The target was a DUF3261 domain-containing protein from Alloalcanivorax, and the sequence used may cover just one domain of it. The site lay across several of its strands and adjoining loops, and the binder was a helical minibinder of 71 residues.

Target sequence: MPHRPLFLIALLVSLSGCQLWAPPDEGSRLPAPPFGEYREIQRGLEMRVGDDIHAARARFSLTPDSTHIVITNERDELMVEMRYQQKRLQVRRTPRLPPAISADDLIADLQLALWPLERLRAGLTPGWTLAADDEGRILRFNGTTEAQVDYQSDEPSSQPLPVYNARHDYLLILSPADPGA

Starting binder: MRPELREALEIFLEALRKVDPEFAQEVYEVFERTKDPLALFELVVNNKKVPPGAFQPLVQFLRELRAENRQ

Structure prediction before any mutation:
């Protein structure tokens, strides 16, 4: 029977594949710790992915121990619900959320825009760095930009607030906070 | 104009030219006339044809422009 070098190659590829099939690596992005107080926030949210634009509304229900975010479309239909507590993220995703938008990144992107800097820094793990000033925030992993926020003025709640996710190439735009709300 | 601003402007305008060269020219003209970071941001964000990836060079350009205006 002729021996085939393909068997040895196939075996080596299988073993290499198993080793490369490790759990998601150190590049995984974690949500920030809870906001640290009770807060209700509601903002308009626009999600831009490729040529597509999805208008939505985000509602944050914050406690000292948890972050709860519900995102609905213009018809009040659920796109995604995210809850982070006890260092665990629970996600209820529907087909209305664009597939290119990662729920794991999405909660962290919104926190990058809205959380106090000290809460964001407390959540960083090895390899992650956060550069921040009054003009914005840049999140990096091993020097590579993963997400960034630009504050258009010293009153960020008065202007559209862009959050660019470089990892998945999408843009979030939080509407200005409603004055007098 | 500082070299950092010129470089950031050219990178951003090139990103715009790839999708809408007439809009890139409009942005350049508003930049020259006003030097106003907020007006430029609003002009760009209100154009729904601008792809998400163009916001990275936009942000860098606006940071350099704000720095120039503080000089």
């Amino acid at each position: 029977m002729p021996h085939r070098p393909l068997f040895l190659i196939a075996l080596l590829v299988s073993l290499s594949g198993c080793q490369l099939w490790a759990p998601p690596d150190e590049g995984s992005r974690l949500p920030a710790p809870p906001f640290g107080e009770y807060r209700e926030i509601q903002r308009g949210l626009e999600m831009r992915v490729g040529d597509d634009i999805h208008a939505a509304r985000a509602r944050f229900s914050l406690t000292p121990d948890s972050t709860h975010i519900v995102i609905t479309n213009e018809r009040d239909e659920l796109m995604v619900e995210m809850r982070y507590q006890q260092k665990r993220l629970q996600v209820r995703r529907t087909p209305r959320l664009p597939p290119a938008i990662s729920a794991d990144d999405l909660i962290a992107d919104l926190q990058l825009a809205l959380w106090p800097l000290e809460r964001l820094r407390a959540g960083l793990t090895p390899g992650w760095t956060l550069a921040a000033d009054d003009e914005g925030r840049i999140l990096r992993f091993n020097g590579t930009t993963e997400a960034q926020v630009d504050y258009q003025s010293d009153e960020p709640s008065s202007q559209p607030l862009p959050v660019y996710n470089a990892r998945h190439d999408y843009l979030l735009i939080l509407s200005p906070a409603d004055p007098g709300a | 104009m500082r070299p950092e601003l010129r470089e950031a402007l050219e990178i951003f305008l090139e990103a715009l030219r790839k999708v809408d060269p007439e809009f890139a020219q409009e942005v350049y003209e508003v930049f020259e006339r006003t030097k106003d970071p907020l007006a430029l941001f609003e002009l760009v964000v209100n154009n729904k044809k601008v792809p998400p990836g163009a916001f990275q060079p936009l942000v860098q350009f606006l940071r350099e422009l704000r720095a120039e205006n503080r000089q």

All structures and effects here were computed predictions, not measurements, and real binding may differ. Each mutant carried one or more swaps in the binder and was compared with the baseline, the best design up to that point.

The first mutant was V45L, in helix 3. The valine had rested against target I173 and made a backbone hydrogen bond to target R48. The swap was predicted to boost binding and entered the baseline. Leucine kept both contacts and also reached target P160, so its extra length probably let it cover surface that valine could not.

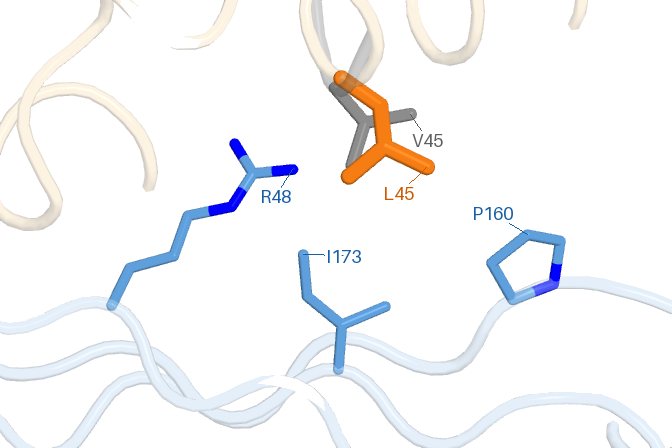
V45L beside target R48, P160 and I173, with the old side chain in gray, the new one in orange and target residues in blue. The close-ups each come from a single predicted structure, whose polar contacts are dashed; only those that persist from model to model count as bonds in the text.

K48D changed the loop between helices 3 and 4, where the lysine formed a salt bridge with target E46, leaned on target I53 and sat near the like-charged target R48. This was expected to hurt badly, and lysine stayed. Aspartate still touched target I53 but lost the bridge. Elsewhere, binder L45 left target P160, while binder F55 picked up target Q148, P162 and Y164. A short acidic side chain near target E46 may have shifted how the binder sat.

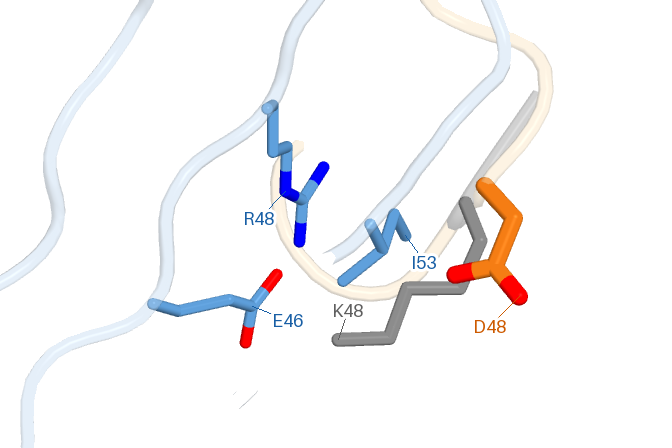
K48D with target E46, R48 and I53.

In helix 4, R63S replaced an arginine that was paired with target D133. Predicted binding diminished, so the swap was dropped. Serine only grazed target E135, and presumably lacked both the reach and the positive charge to engage this acidic patch.

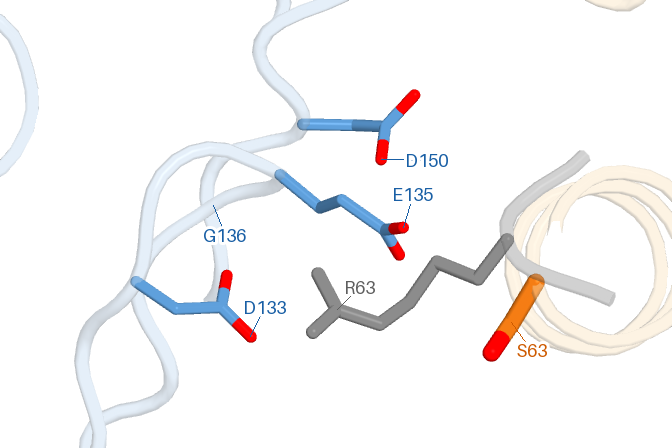
R63S with target D133, E135, G136 and D150.

E42D+F55N altered a helix 3 glutamate that brushed target Q159 and a helix 4 phenylalanine that lay against target L171. The pair was predicted to diminish binding sharply and was set aside. The mutant could not be placed reliably on the target, leaving its contacts unknown. Trading an aromatic ring for a small polar group on a hydrophobic surface seemed the likelier cause, but the swaps were not separated.

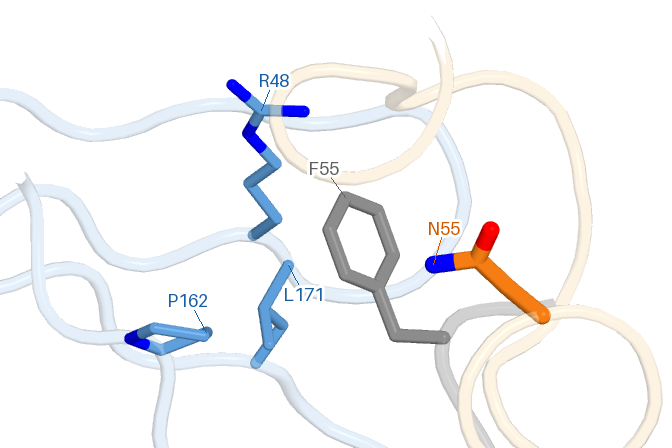
F55N, laid onto the earlier design's pose, with target R48, P162 and L171.

Next came P37A+L38E in helix 3. The proline had no lasting contact with the target, and the leucine rested on target Q152. Expected binding hardly moved, and the baseline stood. Alanine skimmed target Q152, while glutamate skimmed target Q152 and Q159, suggesting that both positions lay at a tolerant edge of the interface.

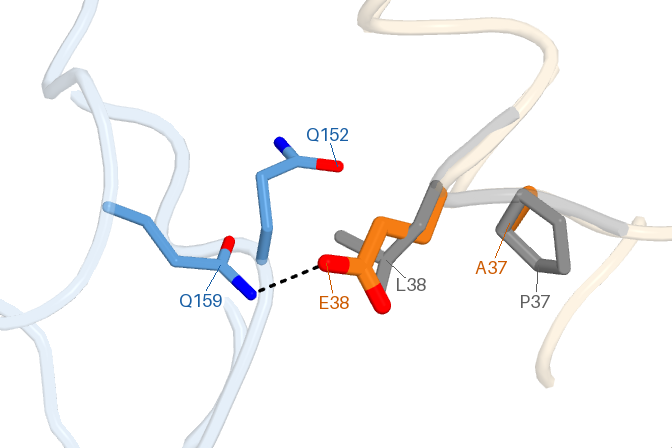
P37A+L38E with target Q152 and Q159.

F55W returned to the helix 4 phenylalanine over target L171. This swap was expected to help, and it joined V45L in the baseline. Tryptophan held on to target L171 and added target P162. Its broader ring system probably covered more of the nonpolar surface across these strands.

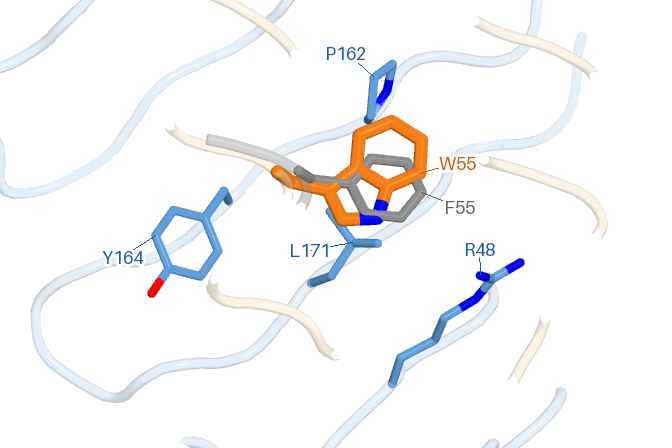
F55W with target R48, P162, Y164 and L171.

L45V+R66Q restored the original valine and changed an arginine in helix 4. Binder L45 had contacted target R48, P160 and I173. Binder R66 had lain along target E135, formed salt bridges with it and target D150, and hydrogen bonded to target Q152. The prediction was for greatly diminished binding, and neither swap was kept. No trustworthy bound arrangement emerged. Valine had already fared worse than leucine, and removing a positive charge from the acidic patch plausibly added to the cost, though its share was unknown.

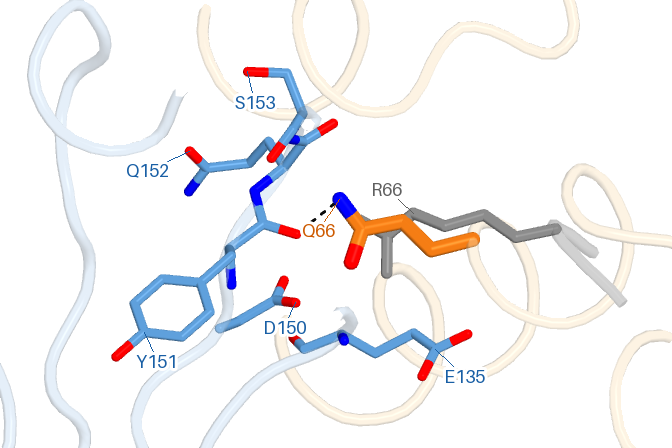
R66Q with target E135, D150, Y151, Q152 and S153.

Q56M+V59F changed positions one turn apart in helix 4, where glutamine touched target Y164 and valine touched target D150. Together they were predicted to boost binding, and both were carried forward. Methionine lay against target T145 and Y164, and phenylalanine spread over target Q148, D150 and P162. Fuller packing against the strands was the likely reason, although this mutant alone could not assign the credit.

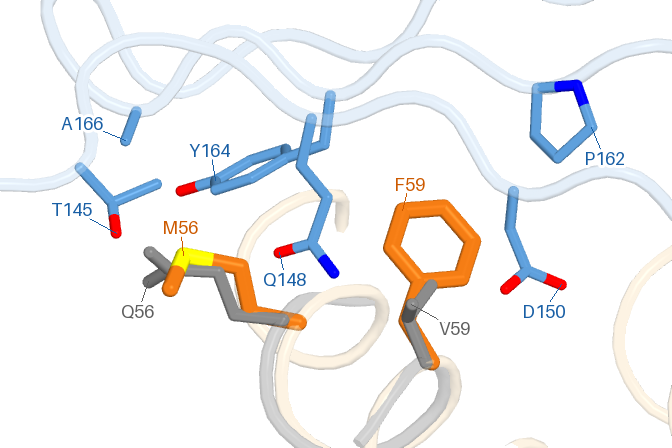
Q56M+V59F with target T145, Q148, D150, P162, Y164 and A166.

M56Q then put glutamine back in place of the methionine touching target T145 and Y164. It was expected neither to help nor to hurt appreciably, so methionine remained. Glutamine kept only target Y164. The contact with target T145 thus looked dispensable, and the preceding gain appeared to come mainly from V59F.

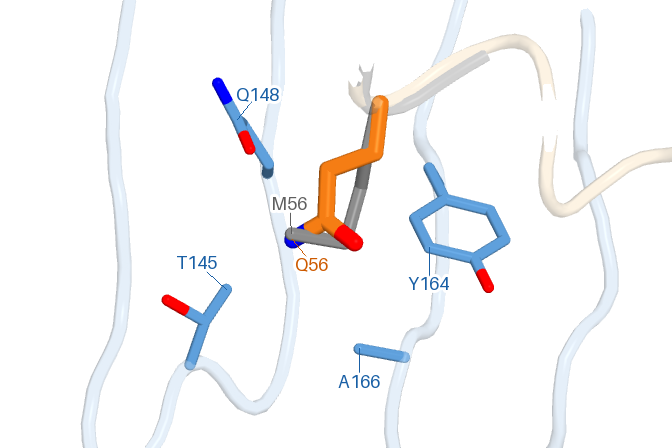
M56Q with target T145, Q148, Y164 and A166.

Early in helix 4, P52V replaced a proline nestled among target R48, Y164, Y170 and L171. Predicted binding stayed about level, and the proline was retained. Valine touched target R48, D169 and L171. Binder G53 lost its backbone hydrogen bond to target D169, while binder R66 gained one to the backbone of target Y151. Another compact nonpolar residue apparently fitted, with gains and losses perhaps cancelling.

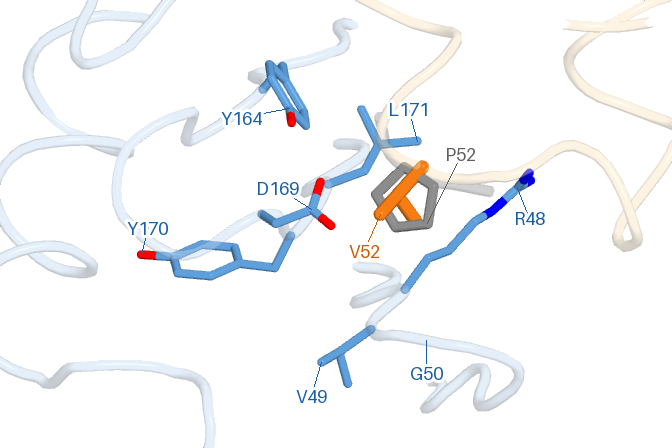
P52V with nearby target residues, including R48, Y164, D169, Y170 and L171.

L38Q+K48E combined swaps in helix 3 and the loop. The leucine only brushed target Q152 and Q159 in this baseline, while the lysine bridged to target E46 and touched target I53, close to target R48. Little change in binding was predicted, and the baseline held. Glutamine hydrogen bonded to target Q159, and glutamate kept target I53 without the bridge. Negative charge at binder position 48 was therefore not always costly. Glutamate's greater length may have suited the spot better than aspartate, or the new hydrogen bond or earlier swaps may have cushioned the loss.

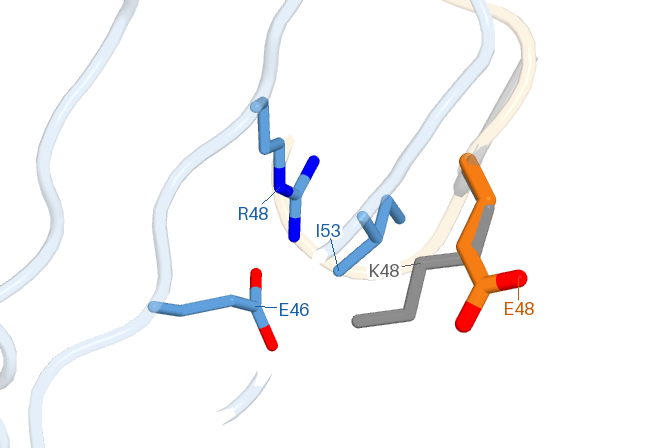
K48E with target E46, R48 and I53.

L45K put a charged residue where leucine lay on target P160 and I173 and made a backbone hydrogen bond to target R48. The expected effect was negligible, and leucine stayed. Lysine preserved all of these contacts, probably packing through the hydrocarbon part of its side chain. Reach seemed to matter more here than a wholly nonpolar residue.

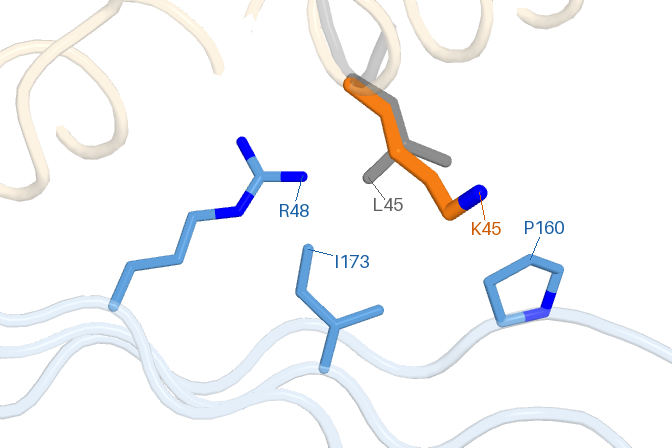
L45K with target R48, P160 and I173.

F41Y added a hydroxyl to the helix 3 ring that sat against target Q152, P160 and P162. Binding was predicted to be much the same, and the swap was not adopted. Tyrosine rested on target Q152 and P162 and hydrogen bonded to the backbone of target P160. That bond may only have repaid the lost packing and the cost of taking the hydroxyl out of water.

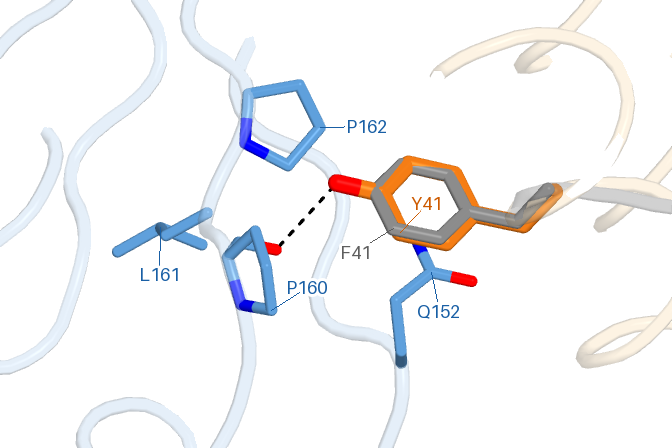
F41Y with target Q152, P160, L161 and P162.

F41I+K48M removed that same ring from target Q152, P160 and P162, along with the lysine that engaged target E46 and I53. The combination was expected to hurt and was discarded. Isoleucine kept only target Q152 and methionine only target I53, although binder L38 settled onto target Q152. Losing the proline contacts, the salt bridge or both could have caused the decline.

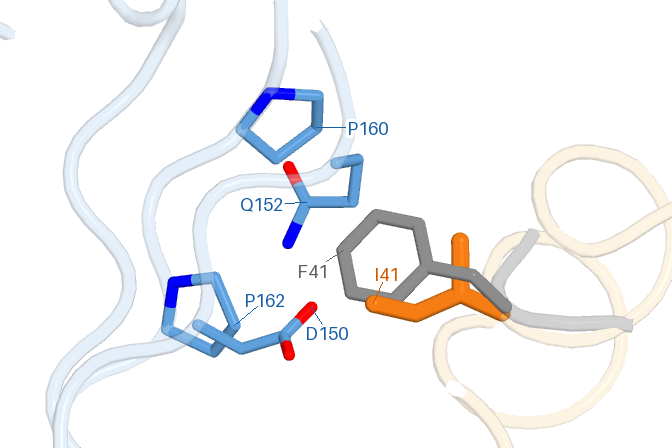
F41I with target D150, Q152, P160 and P162.

N47G took the side chain off a loop asparagine that only glanced target R48. It was predicted to diminish binding severely, and asparagine was kept. Glycine made no stable target contact, binder F41 and L45 both lost target P160, and binder K48 lost its bridge to target E46. New packing appeared between binder L45 and target R48, binder W55 and target Y164, and binder F59 and target L171. The asparagine's own faint contact did not explain so large an effect. Glycine's flexibility may have loosened the loop that positioned the neighbouring helices.

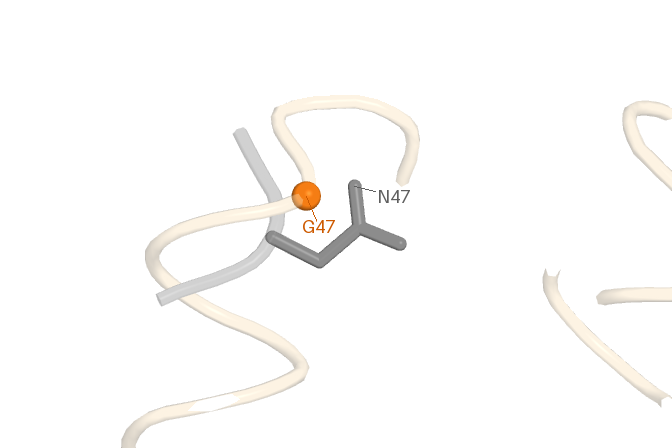
N47G, with no target residue near enough to be drawn.

The best design overall was V45L+F55W+Q56M+V59F, which was predicted to bind far better than the starting binder and had a confidently modelled interface.

Final binder: MRPELREALEIFLEALRKVDPEFAQEVYEVFERTKDPLALFELVLNNKKVPPGAWMPLFQFLRELRAENRQ

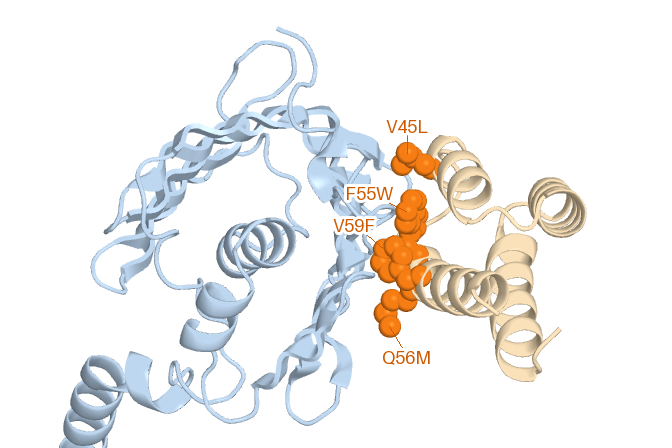
The whole final complex, with the target in pale blue, the binder in pale orange and the side chains that differ from the start as orange spheres.

Taken together, the predictions favored large side chains over the target's nonpolar patch of P160, P162, L171 and I173. On the binder, that meant phenylalanine or tyrosine at 41, the reach of leucine or lysine at 45, tryptophan at 55 and phenylalanine at 59. They also favored positive charge facing target D133, E135 and D150, supplied by binder R63, R66 and R70, though only R63 was tested alone. In the binder's loop, asparagine at 47 and lysine at 48 were the safest choices, while positions 37, 38, 52 and 56 tolerated the alternatives tried. The predictions argued against glycine at 47, aspartate at 48 and serine at 63 and, less certainly because those swaps came in pairs, against giving up the rings at 41 and 55 or the arginine at 66.